# Antibody substitutions against a DUF2442 domain-containing protein

This site on a bacterial DUF2442 domain-containing protein mixes exposed nonpolar side chains with charged groups and an accessible stretch of strand backbone. A binder has to cover the greasy surface while leaving the polar groups either partnered or in water.

Target sequence: MTTRAVSVNFDDDAMWVALEDGRTIGVPLAWFPRLLGASAEERAAVEISPFGLHWAGLDEDISLS

Starting antibody Fv: VH: QVQLVQSGAEVKKPGSSVKVSCKASGGIFDDYIINWVRQAPGQGLEWMGGIFQIFDTTNYAQKFQGRVTITADKSTSTAYMELSSLRSEDTAVYYCARIDYTNKEYRFAMDVWGQGTTVTVSS VL: QSVLTQPPSASGTPGQRVTISCSGSSSNIGAVAVNWYQQLPGTAPKLLIYDNNKRPSGVPDRFSGSKSGTSASLAISGLQSEDEADYYCAAWDRSLGHDVFGGGIKLTVL

This is the structural model for those sequences.
């Protein structure tokens, strides 16, 4: 089942991604080193699209499969 | 009742490769990070790598980078770990274990483990 | 060598309380939750304690966990012969991006 991200929220070691289907998934930041090393402002500057998450300021993309 | 069932024991020669399977049942395979952890005879647990299903992303311990490949087949709910260029020190029991990344309470805990696959590397 | 440090062995007598230690760093135990795994002889590891001090369903309340700074402890009260096993601490390491384990401690019940 393909689903889209709606929003993201961060804690100290994870990004929590809310999906259209009502699930919230935990993404360990350490699997994405550019996000791990980023400031709160840099992390918050995310573009959410049907294809995934994009941080222009970090040159980071995470595709939803 | 989530279960992980692994493929059977293997005897391999140095320089060859082994591919161990880990079939999940009783849950939603896409919600798992599947981890591979090995244990040499009389030794402790050693994390090798894992696959984050929903993002199709792998992470490998630096020690195994270049020799280990972890994949998953969502249609069969099966993860695979392939270790190449085998040496005698790769003799170990290889476990798969899951993290359910939709379970915020359990966070990074490996709550379900496979039974283990013994790989023996000898000439 | 293991990233988390545990003594190699411990022992106790039935009915006693045993405390098993685990020492880490600011990138793991100091930053994130600690889990404990029990490995009975000839079996796969089993989750015993998660999130520092919580027990999965089916784990007796005589098992308890705690954490202070970069160190963690597992306590077993009312020690029983079936508690004879290897015990591993584990924690997510923020620098390495994966779980790290202690070297394991063999608990003998005398």
């Amino acid at each position: 089942m393909t689903t889209r991200a709606v929003s993201v929220n961060f804690d100290d070691d994870a990004m929590w991604v809310a999906l259209e289907d009502g699930r919230t998934i935990g993404v360990p930041l350490a699997w994405f080193p550019r996000l791990l090393g980023a400031s709160a402002e840099e992390r918050a500057a995310v573009e959410i699209s049907p294809f995934g998450l994009h941080w222009a300021g970090l040159d980071e993309d995470i595709s939803l499969s | 009742q989530v279960q992980l069932v692994q493929s059977g024991a293997e005897v391999k020669k140095p320089g060859s490769s082994v591919k161990v399977s880990c079939k999940a049942s009783g849950g939603i395979f896409d919600d798992y990070i599947i981890n591979w952890v090995r244990q040499a005879p009389g030794q402790g647990l050693e994390w090798m790598g894992g696959i984050f299903q929903i993002f199709d992303t792998t992470n490998y311990a630096q020690k195994f980078q270049g020799r280990v490949t972890i994949t998953a087949d969502k249609s069969t709910s099966t993860a695979y770990m392939e270790l190449s260029s085998l040496r005698s020190e790769d003799t170990a029991v290889y476990y798969c274990a899951r993290i359910d990344y939709t379970n915020k309470e359990y966070r990074f805990a490996m709550d379900v483990w496979g039974q283990g696959t013994t790989v023996t590397v000898s000439s | 060598q293991s990233v988390l440090t545990q003594p190699p062995s411990a022992s106790g007598t039935p009915g006693q309380r045993v405390t098993i230690s685990c020492s880490g760093s600011s990138s793991n135990i100091g930053a994130v939750a600690v889990n404990w795994y029990q490995q009975l002889p000839g079996t796969a590891p089993k989750l015993l304690i998660y999130d520092n001090n919580k027990r999965p369903s089916g784990v007796p309340d005589r098992f308890s966990g705690s954490k202070s700074g970069t160190s963690a402890s597992l306590a077993i009260s009312g020690l029983q012969s079936e508690d004879e096993a290897d015990y591993y601490c584990a924690a997510w390491d923020r620098s390495l991006g994966h779980d790290v384990f202690g070297g394991g401690i063999k608990l003998t019940v005398l």

Nothing here is measured: both the structures and the effects on binding are computed. Numbering is sequential along each chain, without an antibody scheme. Each design modifies the incumbent, the best design so far, and its substitutions carry forward only if it becomes the new incumbent.

## 1. Heavy-chain Thr57 to Ile

Thr57, in CDR-H2, rests against target Trp31. Binding is evaluated for Ile, which is predicted neither to help nor to hurt. Ile meets target Phe32 instead, probably an even trade of aromatic neighbours.

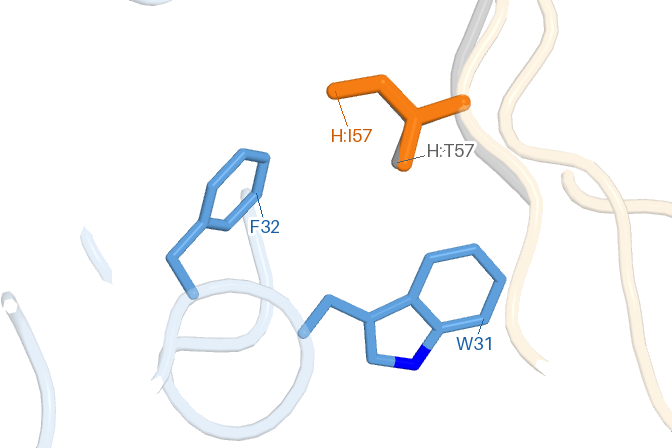
Heavy-chain Thr57 to Ile, with the old side chain gray, the new one orange, and target Trp31 and Phe32 blue. Only one of the repeated predictions is pictured each time, with dashes for its possible hydrogen bonds; the text counts only contacts that most of the models share.

## 2. Heavy-chain Ile33 to Leu and Tyr101 to Leu

Ile33 (CDR-H1) contacts target Pro28 and Trp31, while Tyr101 (CDR-H3) lies against target Ile25 and hydrogen-bonds to Gly26, backbone to backbone. The pair greatly strengthens predicted binding, and this design becomes the incumbent.

Leu101 preserves both interactions, Leu33 retains only Trp31, and heavy-chain Phe55 loses target Ile25. These contacts do not explain the gain, and neither substitution can be credited alone.

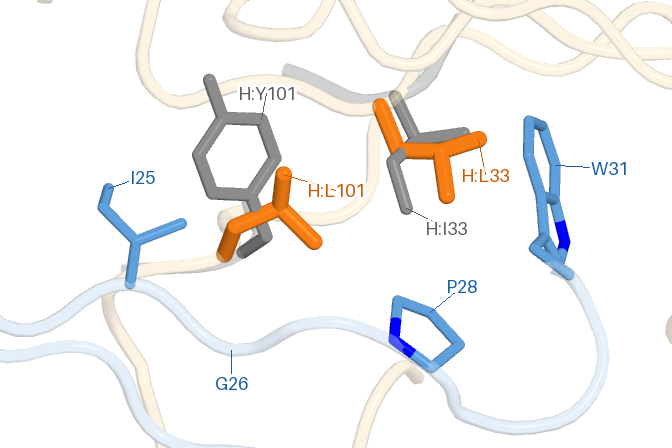
Heavy-chain Ile33 to Leu and Tyr101 to Leu, with target Ile25, Gly26, Pro28 and Trp31.

## 3. Heavy-chain Thr57 to Ile and Thr58 to Arg; light-chain Arg94 to Leu

Thr57 contacts target Trp31, which Thr58 only grazes. Arg94 (CDR-L3) brushes target Asp13 and Leu36. With these substitutions, the complex is expected to form about as readily.

Ile57 spans target Trp31 and Phe32, Leu94 meets Ala30 and Leu36, and Arg58 stays marginal. Extra nonpolar contact here appears to bring no net benefit.

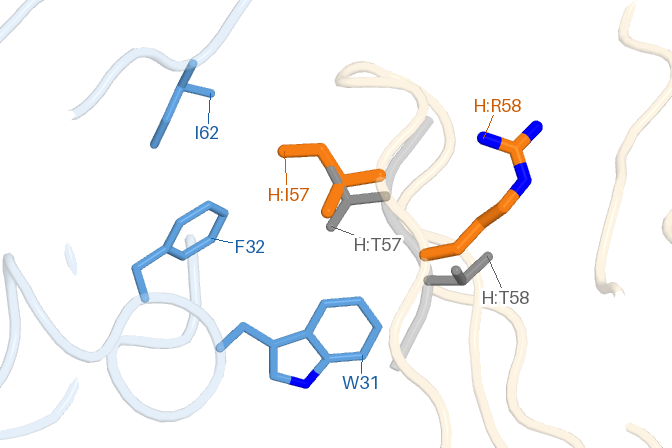
Heavy-chain Thr57 to Ile and Thr58 to Arg, with target Trp31, Phe32 and Ile62.

## 4. Heavy-chain Asn59 to Arg and Lys104 to Ile

Asn59 (CDR-H2) sits against target Trp31, and Lys104 (CDR-H3) against target Trp16. Relative to the incumbent, this variant reduces predicted binding.

Both contacts persist and Arg59 adds a hydrogen bond to the Trp31 backbone, but heavy-chain Phe52 loses target Val27. The long arginine may disturb nearby packing, though Ile104 could also be responsible.

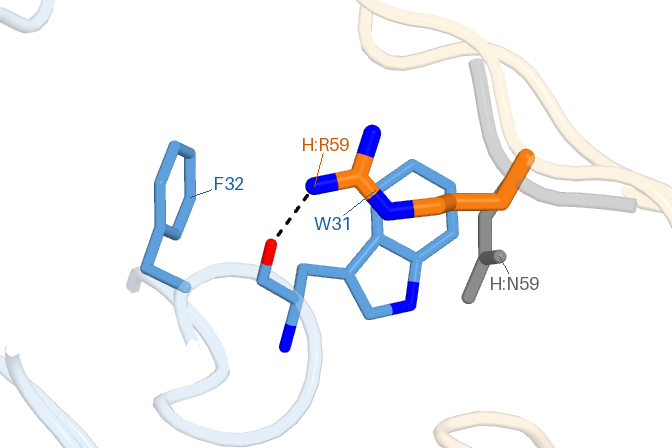
Heavy-chain Asn59 to Arg, with target Trp31 and Phe32.

## 5. Heavy-chain Asn59 to Thr; light-chain Trp92 to Tyr and Arg94 to Gln

Asn59 contacts target Trp31, Trp92 (CDR-L3) covers target Pro28, Ala30 and Trp31, and Arg94 skims target Asp13 and Leu36. Evaluated together, the substitutions hurt modelled binding.

Thr59 makes no lasting contact, Tyr92 loses Pro28, and Gln94 only brushes Ala30 and Leu36. Thinner coverage around Pro28 and Trp31 is a plausible cause.

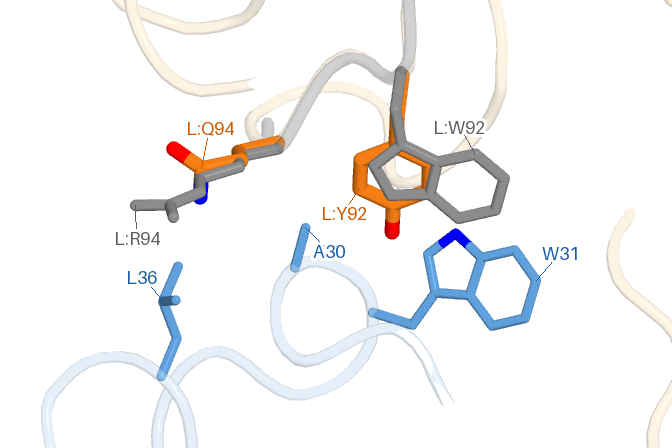
Light-chain Trp92 to Tyr and Arg94 to Gln, with the old binder overlaid on the new pose, beside target Ala30, Trp31 and Leu36.

## 6. Heavy-chain Lys104 to Gly and Arg107 to Leu; light-chain Arg94 to Lys

Lys104 lies against target Trp16, Arg107 (CDR-H3) forms salt bridges with target Asp11 and Asp13, and Arg94 grazes target Asp13 and Leu36. The combination sharply weakens predicted binding.

Gly104 loses contact, Leu107 meets Trp16, and heavy-chain Phe108 loses target Ala14 and Gly26. Lys94 pairs with Asp13, apparently too little to offset the lost CDR-H3 salt bridges and packing.

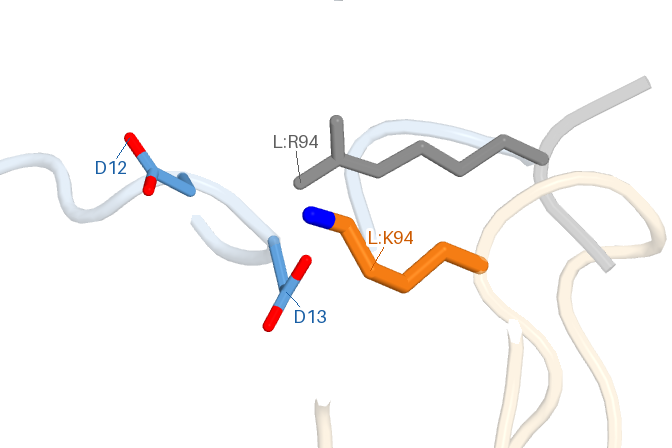
Light-chain Arg94 to Lys, with target Asp12 and Asp13.

## 7. Light-chain Val32 to Lys

Val32, in CDR-L1, scarcely reaches target Asp13. With Lys here, the complex is predicted to form as readily as before. Lys gains a salt bridge to Asp13, whose value may be cancelled by the cost of stripping water from the charges.

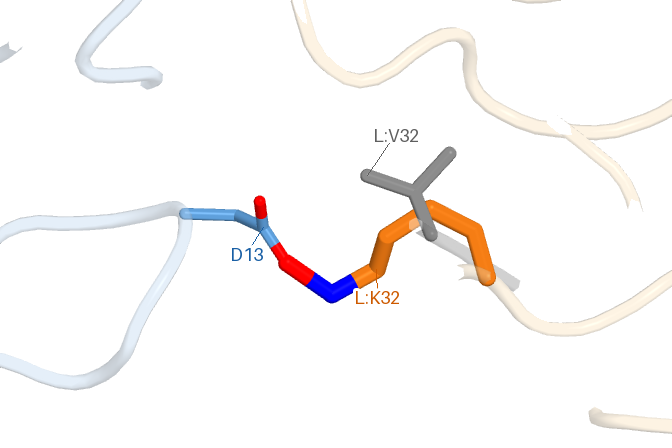
Light-chain Val32 to Lys, with target Asp13.

## 8. Heavy-chain Gly50 to Ala

Gly50, in CDR-H2, makes only glancing contact with target Trp31. What Ala does to predicted binding is essentially nothing. Its methyl group reaches Trp31, but probably buries too little surface to matter.

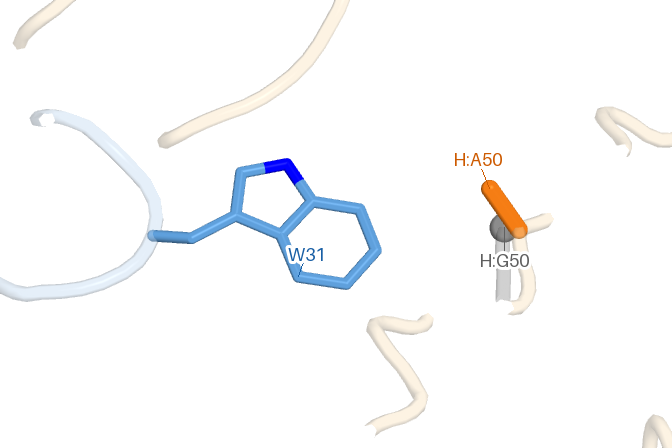
Heavy-chain Gly50 to Ala, with target Trp31.

## 9. Heavy-chain Phe52 to Tyr and Thr58 to Trp; light-chain Arg94 to Lys

Phe52 (CDR-H2) nestles against target Val27, Pro28 and Trp31. Thr58 grazes target Trp31, and Arg94 target Asp13 and Leu36. Binding is computed for the set, which hurts it.

Tyr52 keeps only Trp31, Trp58 finds no stable partner, and Lys94 skims target Ala30 and Leu36. A hydroxyl at position 52 may suit this nonpolar patch poorly, although its effect is not isolated.

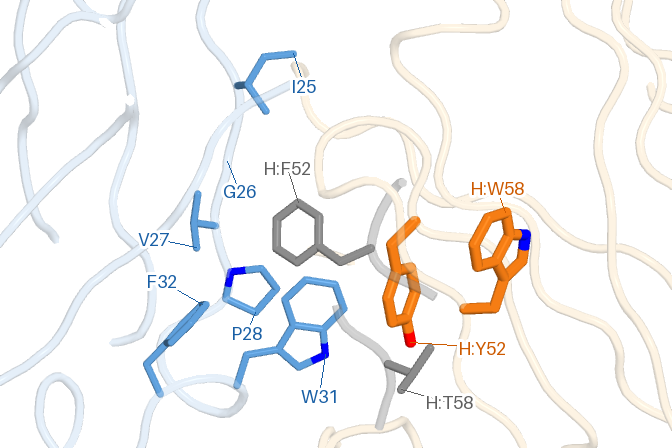
Heavy-chain Phe52 to Tyr and Thr58 to Trp, with target Val27, Pro28, Trp31 and neighbours.

## 10. Heavy-chain Phe108 to Gln

Phe108, in CDR-H3, lies across target Ala14, Trp16, Gly26 and Pro28. Gln weakens predicted binding. It only brushes target Asp13 and Pro28, suggesting that a flexible amide cannot replace the ring's broad nonpolar face.

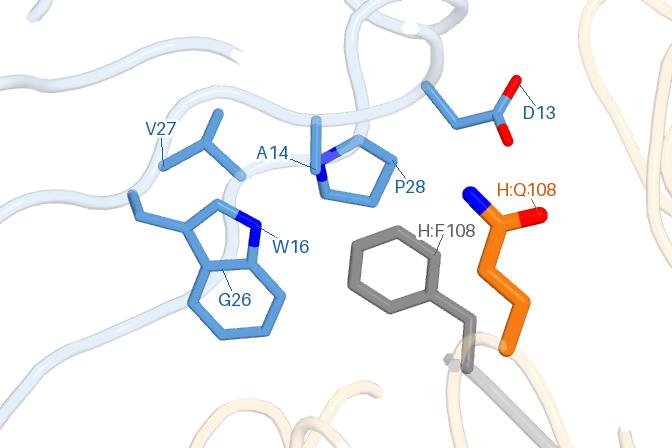
Heavy-chain Phe108 to Gln, with target Ala14, Trp16, Gly26, Pro28 and neighbours.

## 11. Heavy-chain Asn59 to Val and Arg107 to Tyr; light-chain Val32 to Asn

Asn59 contacts target Trp31, Arg107 pairs with target Asp11 and Asp13, and Val32 grazes Asp13. After these substitutions, the complex is expected to form less readily.

Val59 and Asn32 keep similar contacts, while Tyr107 hydrogen-bonds to Asp11 and leans on target Trp16. Losing the positive charge beside the aspartates is the likeliest cost.

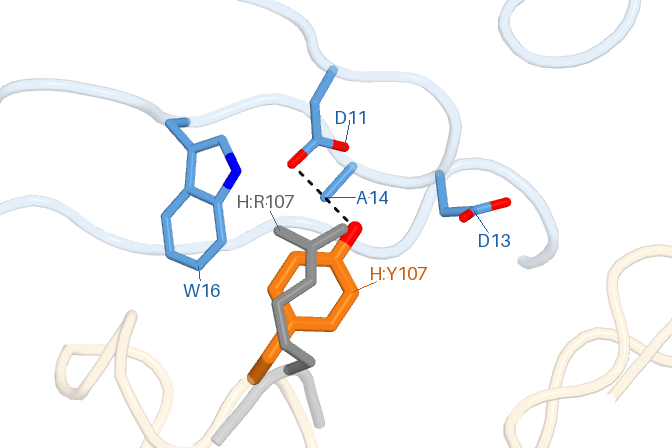
Heavy-chain Arg107 to Tyr, with target Asp11, Asp13, Ala14 and Trp16.

## 12. Heavy-chain Asp30 to Tyr, Asn59 to Thr and Phe108 to Arg

Asp30 (CDR-H1) skims target Arg23, Asn59 contacts target Trp31, and Phe108 covers target Ala14, Trp16, Gly26 and Pro28. Against the incumbent, this variant greatly reduces modelled binding.

Tyr30 hydrogen-bonds to the backbone of target Ser65, and Thr59 retains Trp31. Arg108 trades the ring's contacts for a salt bridge and hydrogen bond with target Asp13. The new polar bonds probably cannot repay the lost packing.

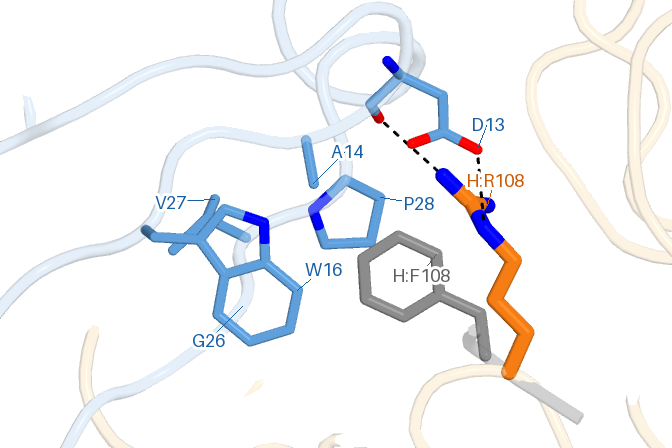
Heavy-chain Phe108 to Arg, with target Asp13, Ala14, Trp16, Pro28 and neighbours.

## 13. Heavy-chain Asn59 to Leu; light-chain Val32 to Tyr

Asn59 adjoins target Trp31, and Val32 just reaches target Asp13. On evaluation, the pair neither helps nor hurts predicted binding. Leu59 keeps Trp31 and Tyr32 settles against Asp13, suggesting that the amide at position 59 is replaceable.

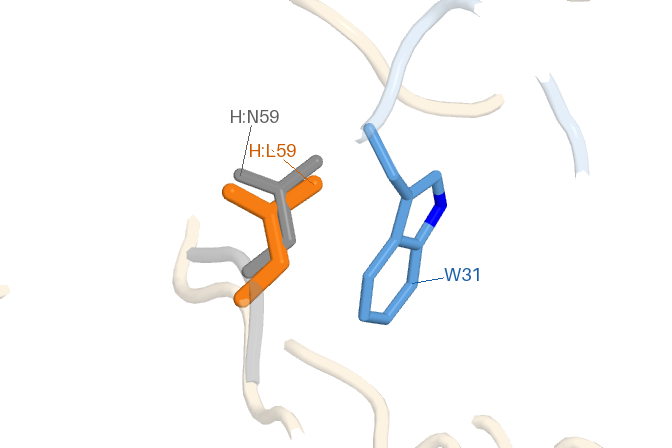
Heavy-chain Asn59 to Leu, with target Trp31.

## 14. Heavy-chain Phe52 to Ile

Phe52 contacts target Val27, Pro28 and Trp31. Ile strengthens predicted binding, giving a new incumbent.

Ile52 keeps those partners and adds target Phe32. Elsewhere on the heavy chain, Leu33 gains target Pro28, Leu101 closes against target Gly26, and Thr57 shifts from Trp31 to Phe32. The smaller, branched side chain seems to let the surfaces fit more closely.

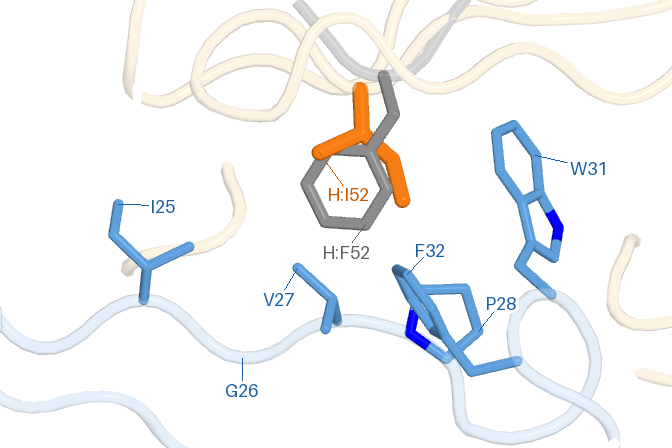
Heavy-chain Phe52 to Ile, with target Val27, Pro28, Trp31, Phe32 and neighbours.

## 15. Heavy-chain Leu33 to Ile; light-chain Val32 to Asp and Trp92 to Leu

In this incumbent, Leu33 contacts target Pro28 and Trp31, Val32 grazes target Asp13, and Trp92 rests on Pro28. With these substitutions, the complex is predicted to form more readily, and all carry forward.

The restored Ile33 keeps both contacts, and Leu92 adds target Ala30. Heavy-chain Trp47 and Phe55 gain target Trp31 and Ile25 respectively, and heavy-chain Asp56 hydrogen-bonds to target Ser65. However, Asp32 puts a like charge near Asp13, light-chain Arg94 loses a salt bridge to Asp13, and light-chain Gly97 loses its hydrogen bond to Trp31. Better overall packing may outweigh these costs, but no substitution is isolated.

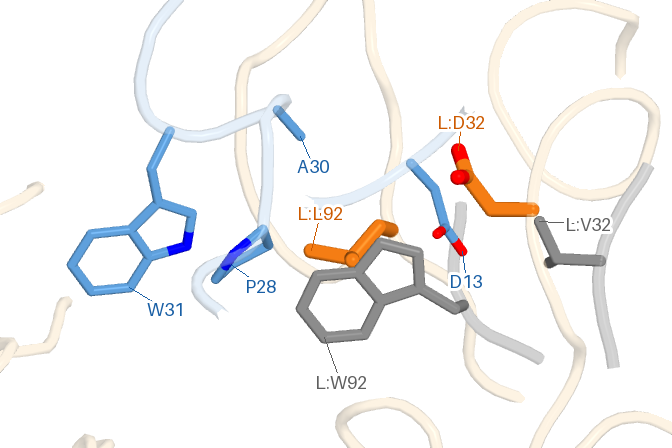
Light-chain Trp92 to Leu and Val32 to Asp, with target Asp13, Pro28, Ala30 and Trp31.

## 16. Heavy-chain Asp30 to Tyr and Lys104 to Arg

Asp30 brushes target Arg23, and Lys104 lies against target Trp16. Relative to the incumbent, this variant does essentially nothing to predicted binding.

Tyr30 reaches target Met1 and Thr3 and hydrogen-bonds to the Ser65 backbone, while Arg104 retains Trp16. Heavy-chain Asp56 adds packing with Ser65, but heavy-chain Phe55 loses target Ile25, so gains and losses may cancel.

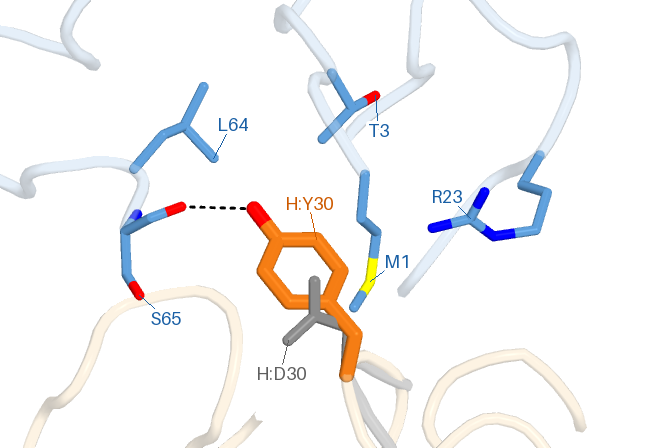
Heavy-chain Asp30 to Tyr, with target Met1, Thr3, Arg23, Leu64 and Ser65.

## What the target wants

Design 15 is the best overall, with far better predicted binding than the start and a confidently modelled interface. Its net substitutions are heavy-chain Phe52 to Ile and Tyr101 to Leu, and light-chain Val32 to Asp and Trp92 to Leu.

Final sequence: VH: QVQLVQSGAEVKKPGSSVKVSCKASGGIFDDYIINWVRQAPGQGLEWMGGIIQIFDTTNYAQKFQGRVTITADKSTSTAYMELSSLRSEDTAVYYCARIDLTNKEYRFAMDVWGQGTTVTVSS VL: QSVLTQPPSASGTPGQRVTISCSGSSSNIGADAVNWYQQLPGTAPKLLIYDNNKRPSGVPDRFSGSKSGTSASLAISGLQSEDEADYYCAALDRSLGHDVFGGGIKLTVL

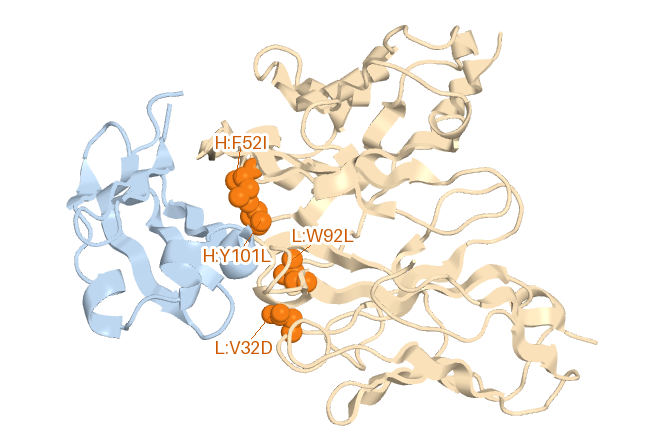
The final complex, with the target pale blue, the binder pale orange, and side chains that differ from the start as orange spheres.

The predictions favor close nonpolar coverage of the target from Ile25 to Phe32. The clearest evidence supports heavy-chain Ile52, compact and branched, and the broad ring of heavy-chain Phe108. Heavy-chain Ile33 and Leu101 and light-chain Leu92 fit this pattern, though they are only varied in combination, and Leu101 also keeps the backbone hydrogen bond to target Gly26. Heavy-chain Ile54 and Phe55, never varied, extend the coverage to target Leu64.

Among charges, the predictions favor keeping heavy-chain Arg107 beside target Asp11 and Asp13, since both combinations that remove it fare worse. They tolerate varied side chains at light-chain 32 and show no clear reward for extra contact at heavy-chain 30, 50 or 57. They argue against polar groups at heavy-chain 108 and probably 52, and against giving up central packing for another hydrogen bond or salt bridge.